# Side-chain recognition between a nanobody and an SMI1/KNR4 family protein

The target was an SMI1/KNR4 family protein from Caudoviricetes.

Target sequence: MTEEQFKEVSELIPNVYHELFECKEDIASRFEIPLSELEGLEILYAFYEYEDYSGSATVFYYDPKYQSYFEVRGGHCSCYGLEGQWEPEEIGFHTTFIEYIKRVNYKY

Starting nanobody, numbered sequentially along the chain: QLQLVESGGGLVQAGGSMRLSCAASRNIADWLVGWHRQAPGKQRELVAKISKKETDEADSVKGRFTISRDNTKNTVYLQMNSLKVEDTAVYYCAALETPRGKSYWGQGTQVTVSS

Modelled complex:
């Protein structure tokens, strides 16, 4: 990301890690993927909560190699976790990402 | 696995046009595909990218280069117009399978722009 793009994202998402995610390693641990799969990725938003026997997770990240933004969603009941649910979906490029995060308006 | 073969490079005069092709050995319709270039002594840089939904070109080539895709041929193109001497480089295509995939690279095609 350029400095201007990073500033724009940081103004909309001032806090990267939320609830049960405290760092990049927590994402890898909870989804049960090697930490190396997150290497070089820029985590922009990571949310995971477990409430009323339900888990819900959302991750946004930027891949500098393709200058593109991705989303991972996960959800589960009390009988399992986020394992097997690391399936990134492309959001788009910078402008599309900005409009997407404004539209979905998660708790940033 | 996936093989990528670039073609269409060669010698062209400044101000000219050229189209590069990146032919894939299998379907890449949903893949994130990028065109990169590397001039001698320089780092490889992304010049254009295409996903299933949208395209973008680097600021240095915007308005001159256009990336496109023909999924019936498993081929991604780079149309290069108004070529400049500074566009001289080896051009590589790279494909990333989304959501989780291995990154694949072609062997490259030389583009030389003469004044």
């Amino acid at each position: 990301m350029t400095e201007e793009q990073f500033k724009e994202v940081s103004e909309l998402i001032p806090n990267v890690y939320h609830e049960l995610f405290e760092c990049k390693e927590d994402i890898a641990s909870r989804f049960e993927i090697p930490l190396s799969e997150l290497e070089g990725l820029e985590i922009l938003y990571a949310f995971y909560e477990y409430e009323d026997y339900s888990g819900s997770a959302t991750v946004f990240y930027y891949d500098p190699k393709y200058q593109s933004y991705f989303e991972v969603r996960g959800g589960h009941c009390s009988c399992y976790g986020l394992e097997g649910q690391w399936e990134p979906e492309e959001i788009g490029f910078h402008t599309t990402f900005i409009e997407y995060i404004k539209r979905v308006n998660y708790k940033y | 696995q996936l093989q990528l073969v670039e073609s269409g490079g060669g010698l062209v005069q400044a101000g000219g046009s050229m189209r590069l092709s990146c032919a894939a050995s299998r379907n890449i319709a949903d893949w994130l595909v990028g065109w990169h270039r590397q001039a001698p002594g320089k780092q490889r840089e992304l010049v254009a990218k295409i996903s299933k939904k949208e395209t973008d070109e680097a600021d240095s080539v915007k308005g001159r280069f256009t990336i496109s895709r023909d999924n019936t041929k498993n081929t991604v193109y780079l149309q290069m117009n108004s070529l400049k001497v500074e566009d001289t480089a080896v051009y590589y295509c790279a494909a990333l399978e989304t959501p989780r995939g291995k990154s694949y690279w072609g062997q490259g095609t030389q583009v030389t722009v003469s004044s």

All structures and binding outcomes described here were predicted by computer, and none was measured.

## Around the target's Y66 and F93

The first trial, L32K, changed a CDR1 leucine that lay against the target's Y66 and F93. The mutation seemed to diminish predicted affinity. The variant could not be placed reliably on the target, perhaps because a charged lysine was a poor substitute for leucine against aromatic rings.

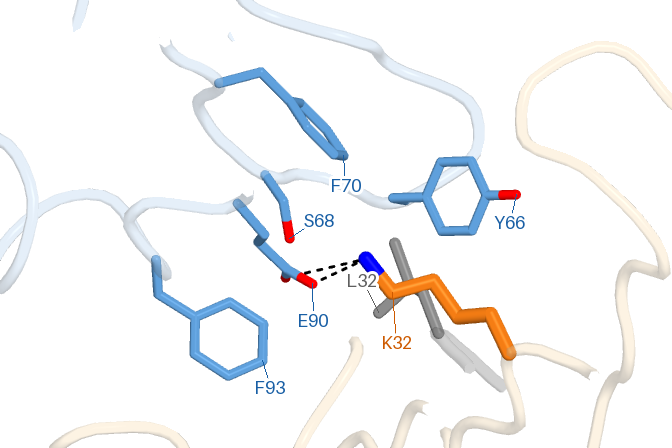
L32K is shown with the old side chain in gray, the new one in orange, and target residues Y66, S68, F70, E90 and F93 in blue. The close-ups each come from a single predicted structure, whose polar contacts are dashed; the text follows the consensus of the predictions, so the two can differ.

S103K replaced a CDR3 serine that was hydrogen-bonded to the target's Y66. With this mutation, the binder was expected to hold the target less avidly. No dependable binding geometry emerged, though repulsion from the target's nearby K65 was a plausible cause.

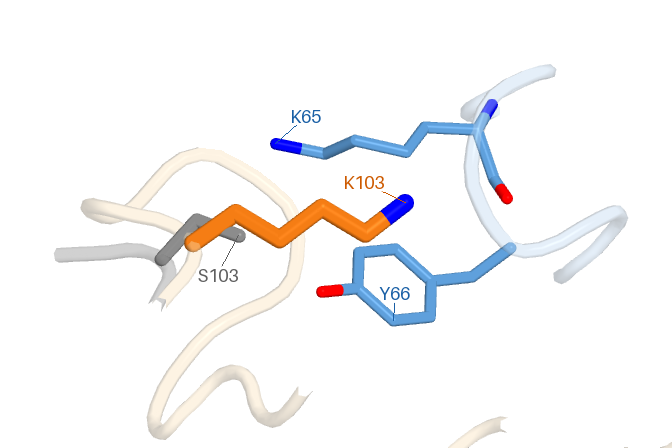
S103K is laid onto the earlier design's pose, beside target K65 and Y66.

In CDR2, D56I altered an aspartate that rested on the target's F93. It made predicted binding weaker, and the starting design remained the incumbent, or best design so far. The variant's placement was uncertain. Although isoleucine often suits an aromatic neighbor, its branched bulk may have fitted badly here.

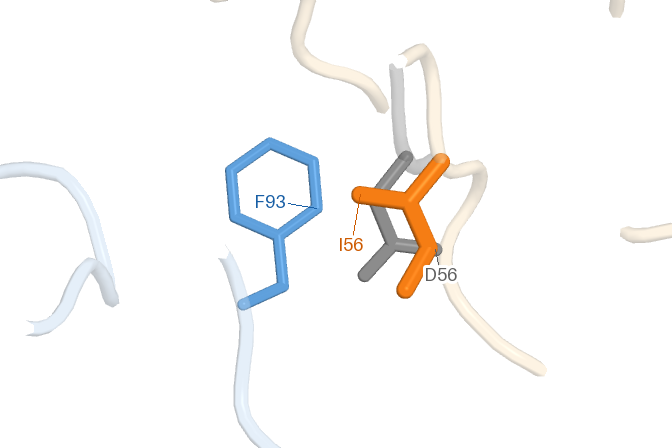
D56I is shown near target F93.

S103D returned to the binder serine that bonded to the target's Y66. It appeared to enhance predicted affinity greatly, and the variant became the incumbent. The aspartate kept the hydrogen bond, packed against Y66 and formed a salt bridge with the target's K65. Elsewhere, the binder's A94 met Y66, while its R100 lost a salt bridge to the target's E37. Pairing a negative charge with K65 probably drove the gain, consistent with the poor showing of lysine.

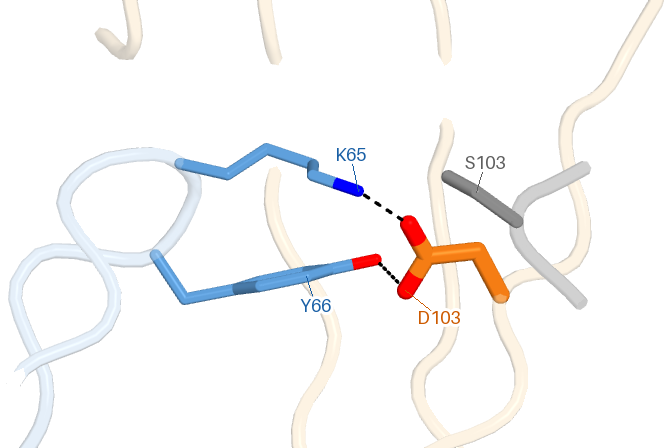
S103D is shown with target K65 and Y66.

D103W then exchanged that aspartate, with its links to the target's K65 and Y66, for tryptophan. With this change, the binder was predicted to bind far less avidly. The modelling found no convincing arrangement for the complex. Tryptophan could not supply the salt bridge, and its large ring may also have crowded the site.

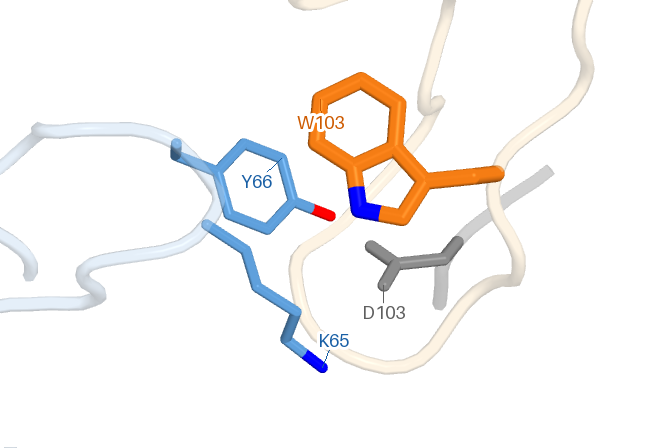
D103W is shown with target K65 and Y66.

## CDR2, CDR3 and the target's E87 to T96 stretch

I50F enlarged a CDR2 isoleucine that only grazed the target's F93. The mutation made computed binding much weaker. The phenylalanine found no lasting contact with the target, and the binder's adjacent S51 lost its packing against F93. Position 50 may have mattered mainly as a support for the shape of CDR2.

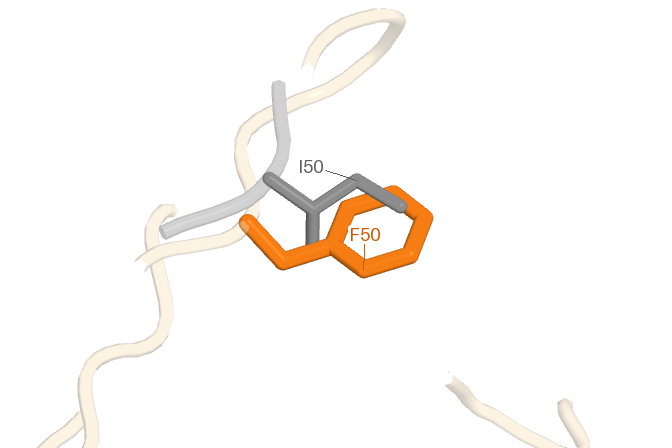
I50F is shown with no target residue close enough to be drawn.

P99R replaced a CDR3 proline that lightly brushed the target's E87, P88 and E89. It seemed to enhance predicted affinity and was carried forward alongside S103D. The arginine lay against E87 and formed salt bridges with both glutamates, while the binder's T98 gained contact with the target's F70 and E89. A long, positively charged side chain probably complemented this acidic patch as proline could not.

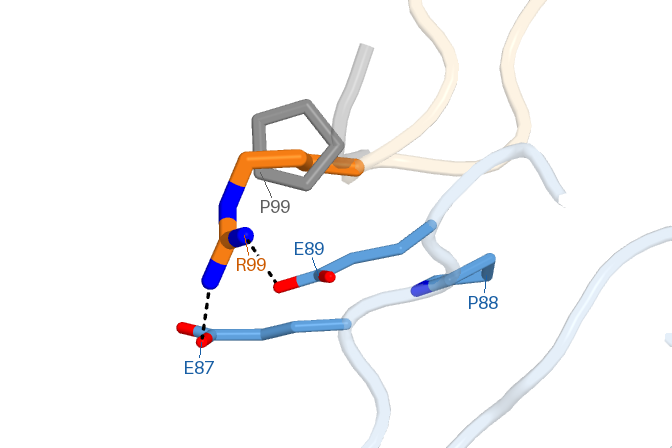
P99R is shown with target E87, P88 and E89.

E54T shortened a CDR2 glutamate that packed against the target's F93 and hydrogen-bonded to both the F93 backbone and the target's T96. With threonine there, the binder was expected to engage the target much less avidly. Its position on the target was left unresolved. Threonine likely lacked the reach to reproduce the glutamate's hydrogen bonds.

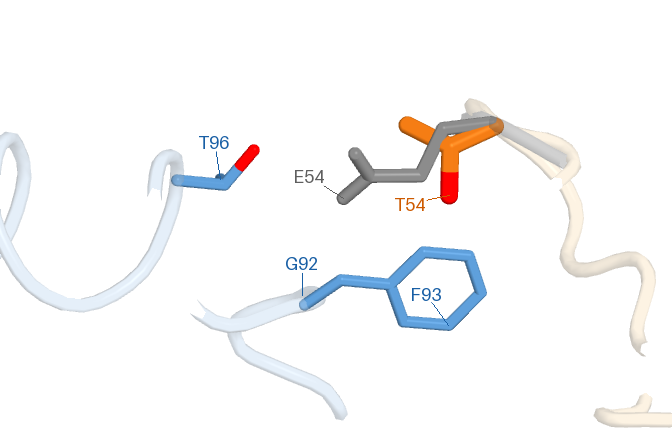
E54T is laid onto the earlier design's pose, near target G92, F93 and T96.

D56A trimmed the binder aspartate that rested on the target's F93. It made predicted binding scarcely different, and the incumbent stayed. Alanine still touched F93, suggesting that the carboxylate was dispensable. The earlier setback with isoleucine therefore looked more like a matter of shape than of lost charge, although that trial used a different incumbent.

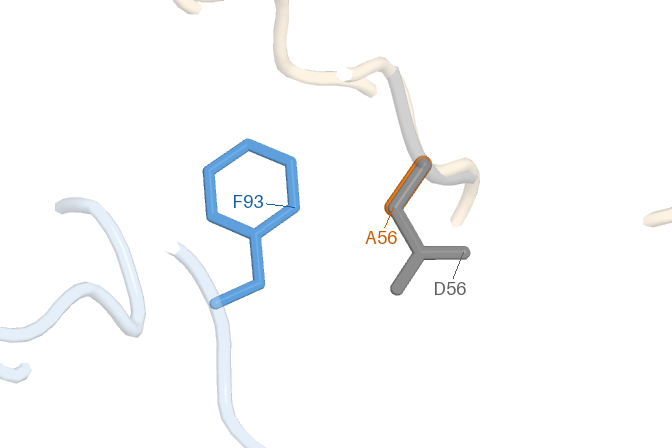
D56A is shown near target F93.

T55P put proline in place of a CDR2 threonine that had only glancing contact with the target's F93. The mutation appeared to diminish modelled affinity sharply. Proline was just as marginal a partner for F93, but the binder's E54 lost its hydrogen bond to that residue's backbone, and its L32 parted from the target's F70 and F93. Proline restricts the backbone and has no amide hydrogen, so it may have distorted CDR2.

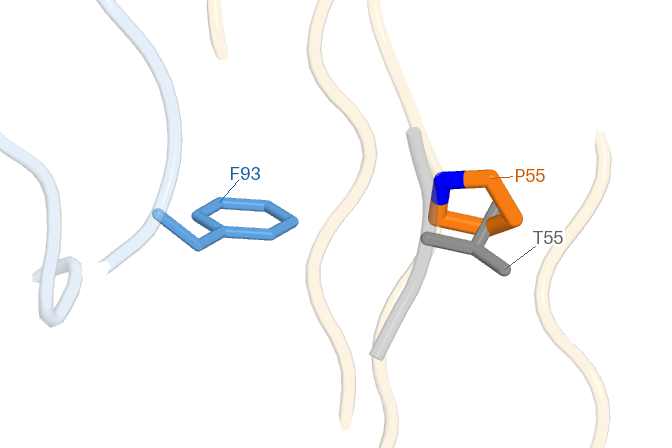
T55P is shown near target F93.

## CDR3 against the target's F70

L96I moved the branch point of a CDR3 side chain that sat against the target's Y66 and F70. With isoleucine, the binder was predicted to bind much as before, so leucine was retained. Both rings remained in contact. The binder's T98 lost some packing while its L32 and R99 gained some, and these shifts may have offset one another.

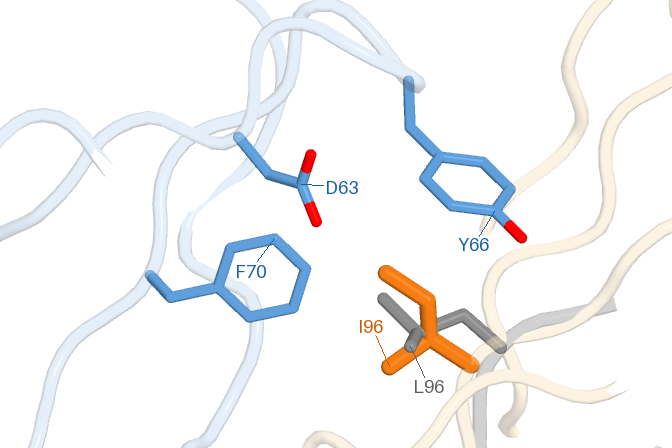
L96I is shown with target D63, Y66 and F70.

T98I changed a CDR3 threonine nestled among the target's F70, P88, E89 and E90. It made predicted binding far stronger and joined S103D and P99R in the incumbent. Isoleucine touched F70, P88 and E89, while the binder's H36 and K53 gained packing against the target's K65 and E90, respectively. Replacing a hydroxyl with hydrocarbon probably gave a better match to the nonpolar rings of F70 and P88. The gain came even though the binder's E54 now lay near the similarly charged E90.

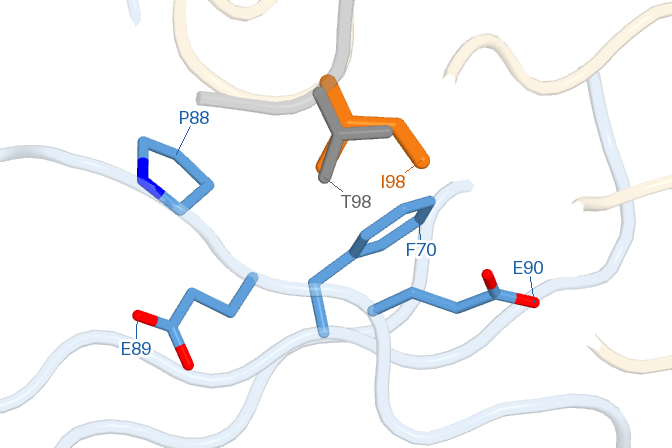
T98I is shown with target F70, P88, E89 and E90.

## Polar contacts at the target's E90 and K65 to Q67

S51R replaced a small CDR2 serine that was hydrogen-bonded to the target's E90. It seemed to diminish predicted affinity severely. The arginine packed against E90 and formed a salt bridge with it, but the binder's K53 lost its bond to the E90 backbone. The binder's L32 and H36 also came away from the target's F70 and K65, respectively. Making room for arginine apparently cost more than the new charge pair returned.

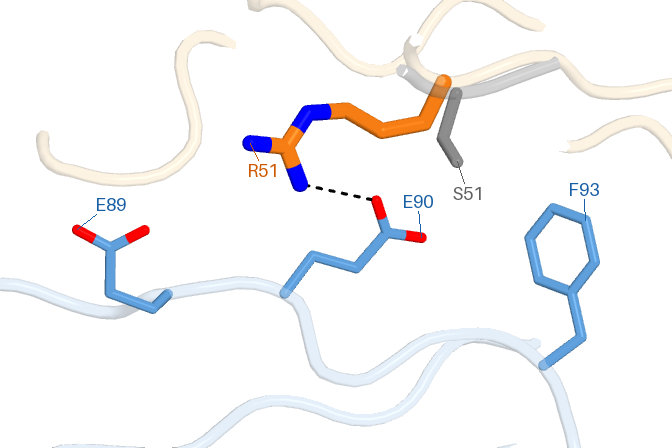
S51R is shown with target E89, E90 and F93.

K49T shortened a CDR2 lysine that hydrogen-bonded to the target's backbone at Y66 and Q67 and leaned on its F93. With this mutation, the binder was expected to bind less avidly. Threonine kept the contact with F93 but made neither backbone bond, presumably because it was too short. The binder's K53 also lost its bond to the target's I91 backbone, and its W105 lost contact with the target's K65.

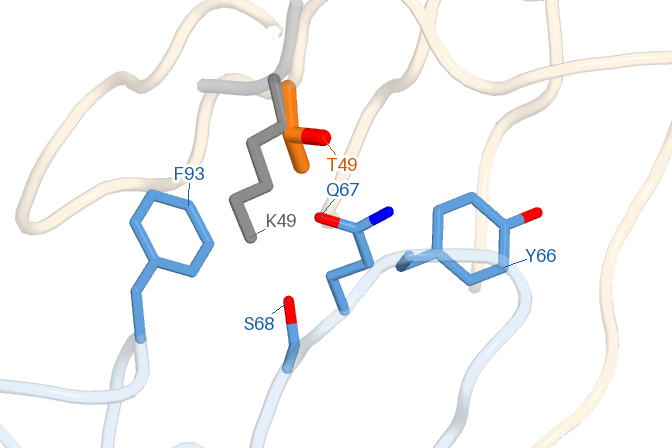
K49T is shown with target Y66, Q67, S68 and F93.

D103E added a methylene group to the binder aspartate that engaged the target's K65 and Y66. It made computed binding far weaker. Glutamate preserved the salt bridge, hydrogen bond and packing, so its own contacts did not explain the result. However, the binder's H36 and W105 both lost contact with K65, hinting that the longer acid had shifted this lysine away from the nanobody framework.

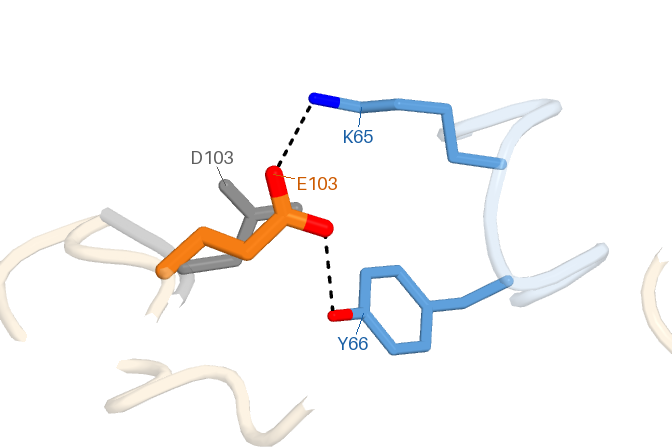
D103E is shown with target K65 and Y66.

K53Y replaced a CDR2 lysine that lay along the target's E90 and hydrogen-bonded to the backbone of E90 and I91. The mutation seemed to leave predicted affinity essentially intact, and the incumbent was kept. Tyrosine packed against E90 without the backbone bonds. Either those bonds contributed little, or the ring's packing made up for them.

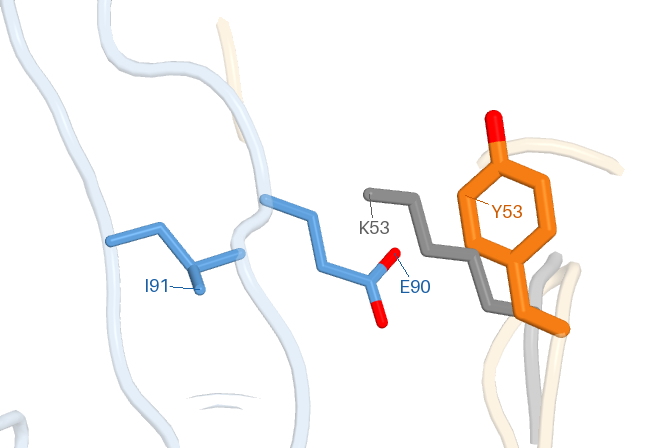
K53Y is shown with target E90 and I91.

## The interface as a whole

The best design of the series carried T98I, P99R and S103D. It was predicted to bind far better than the starting nanobody, and its interface was modelled with confidence.

Final sequence: QLQLVESGGGLVQAGGSMRLSCAASRNIADWLVGWHRQAPGKQRELVAKISKKETDEADSVKGRFTISRDNTKNTVYLQMNSLKVEDTAVYYCAALEIRRGKDYWGQGTQVTVSS

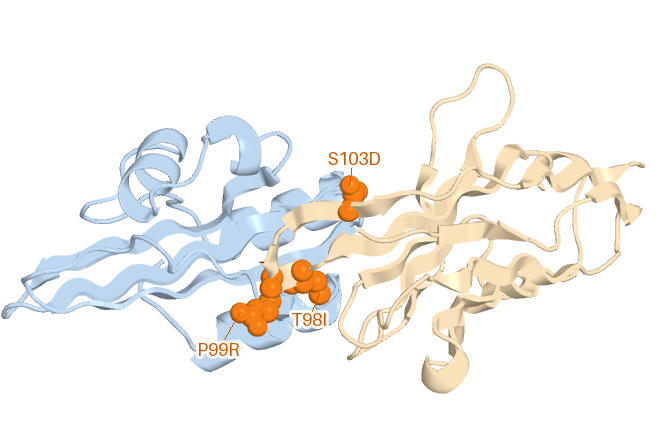
The final complex is shown with the target in pale blue, the binder in pale orange, and the side chains that differ from the start as orange spheres.

The predictions favored a binder that covered the target's Y66, F70 and F93 with aliphatic side chains: leucine at binder position 32, leucine or isoleucine at 96, and isoleucine at 98. Around this nonpolar center they favored complementary charges, with arginine at 99 facing the target's E87 and aspartate at 103 engaging its K65 and Y66. They also preferred the binder's long K49 and E54, which reached the target backbone, and its small S51 beside the target's E90. Binder positions 53 and 56 were more permissive, accepting tyrosine and alanine, respectively.

The changes to avoid in the binder, on these predictions, were lysine at 32 or 103, added bulk at 50, 51 or 103, isoleucine at 56, proline at 55, and shortening to threonine at 49 or 54. Arginine at 51 and glutamate at 103 each formed a salt bridge yet fared far worse, suggesting that a complementary charge helped only when its side chain also fitted the surrounding interface.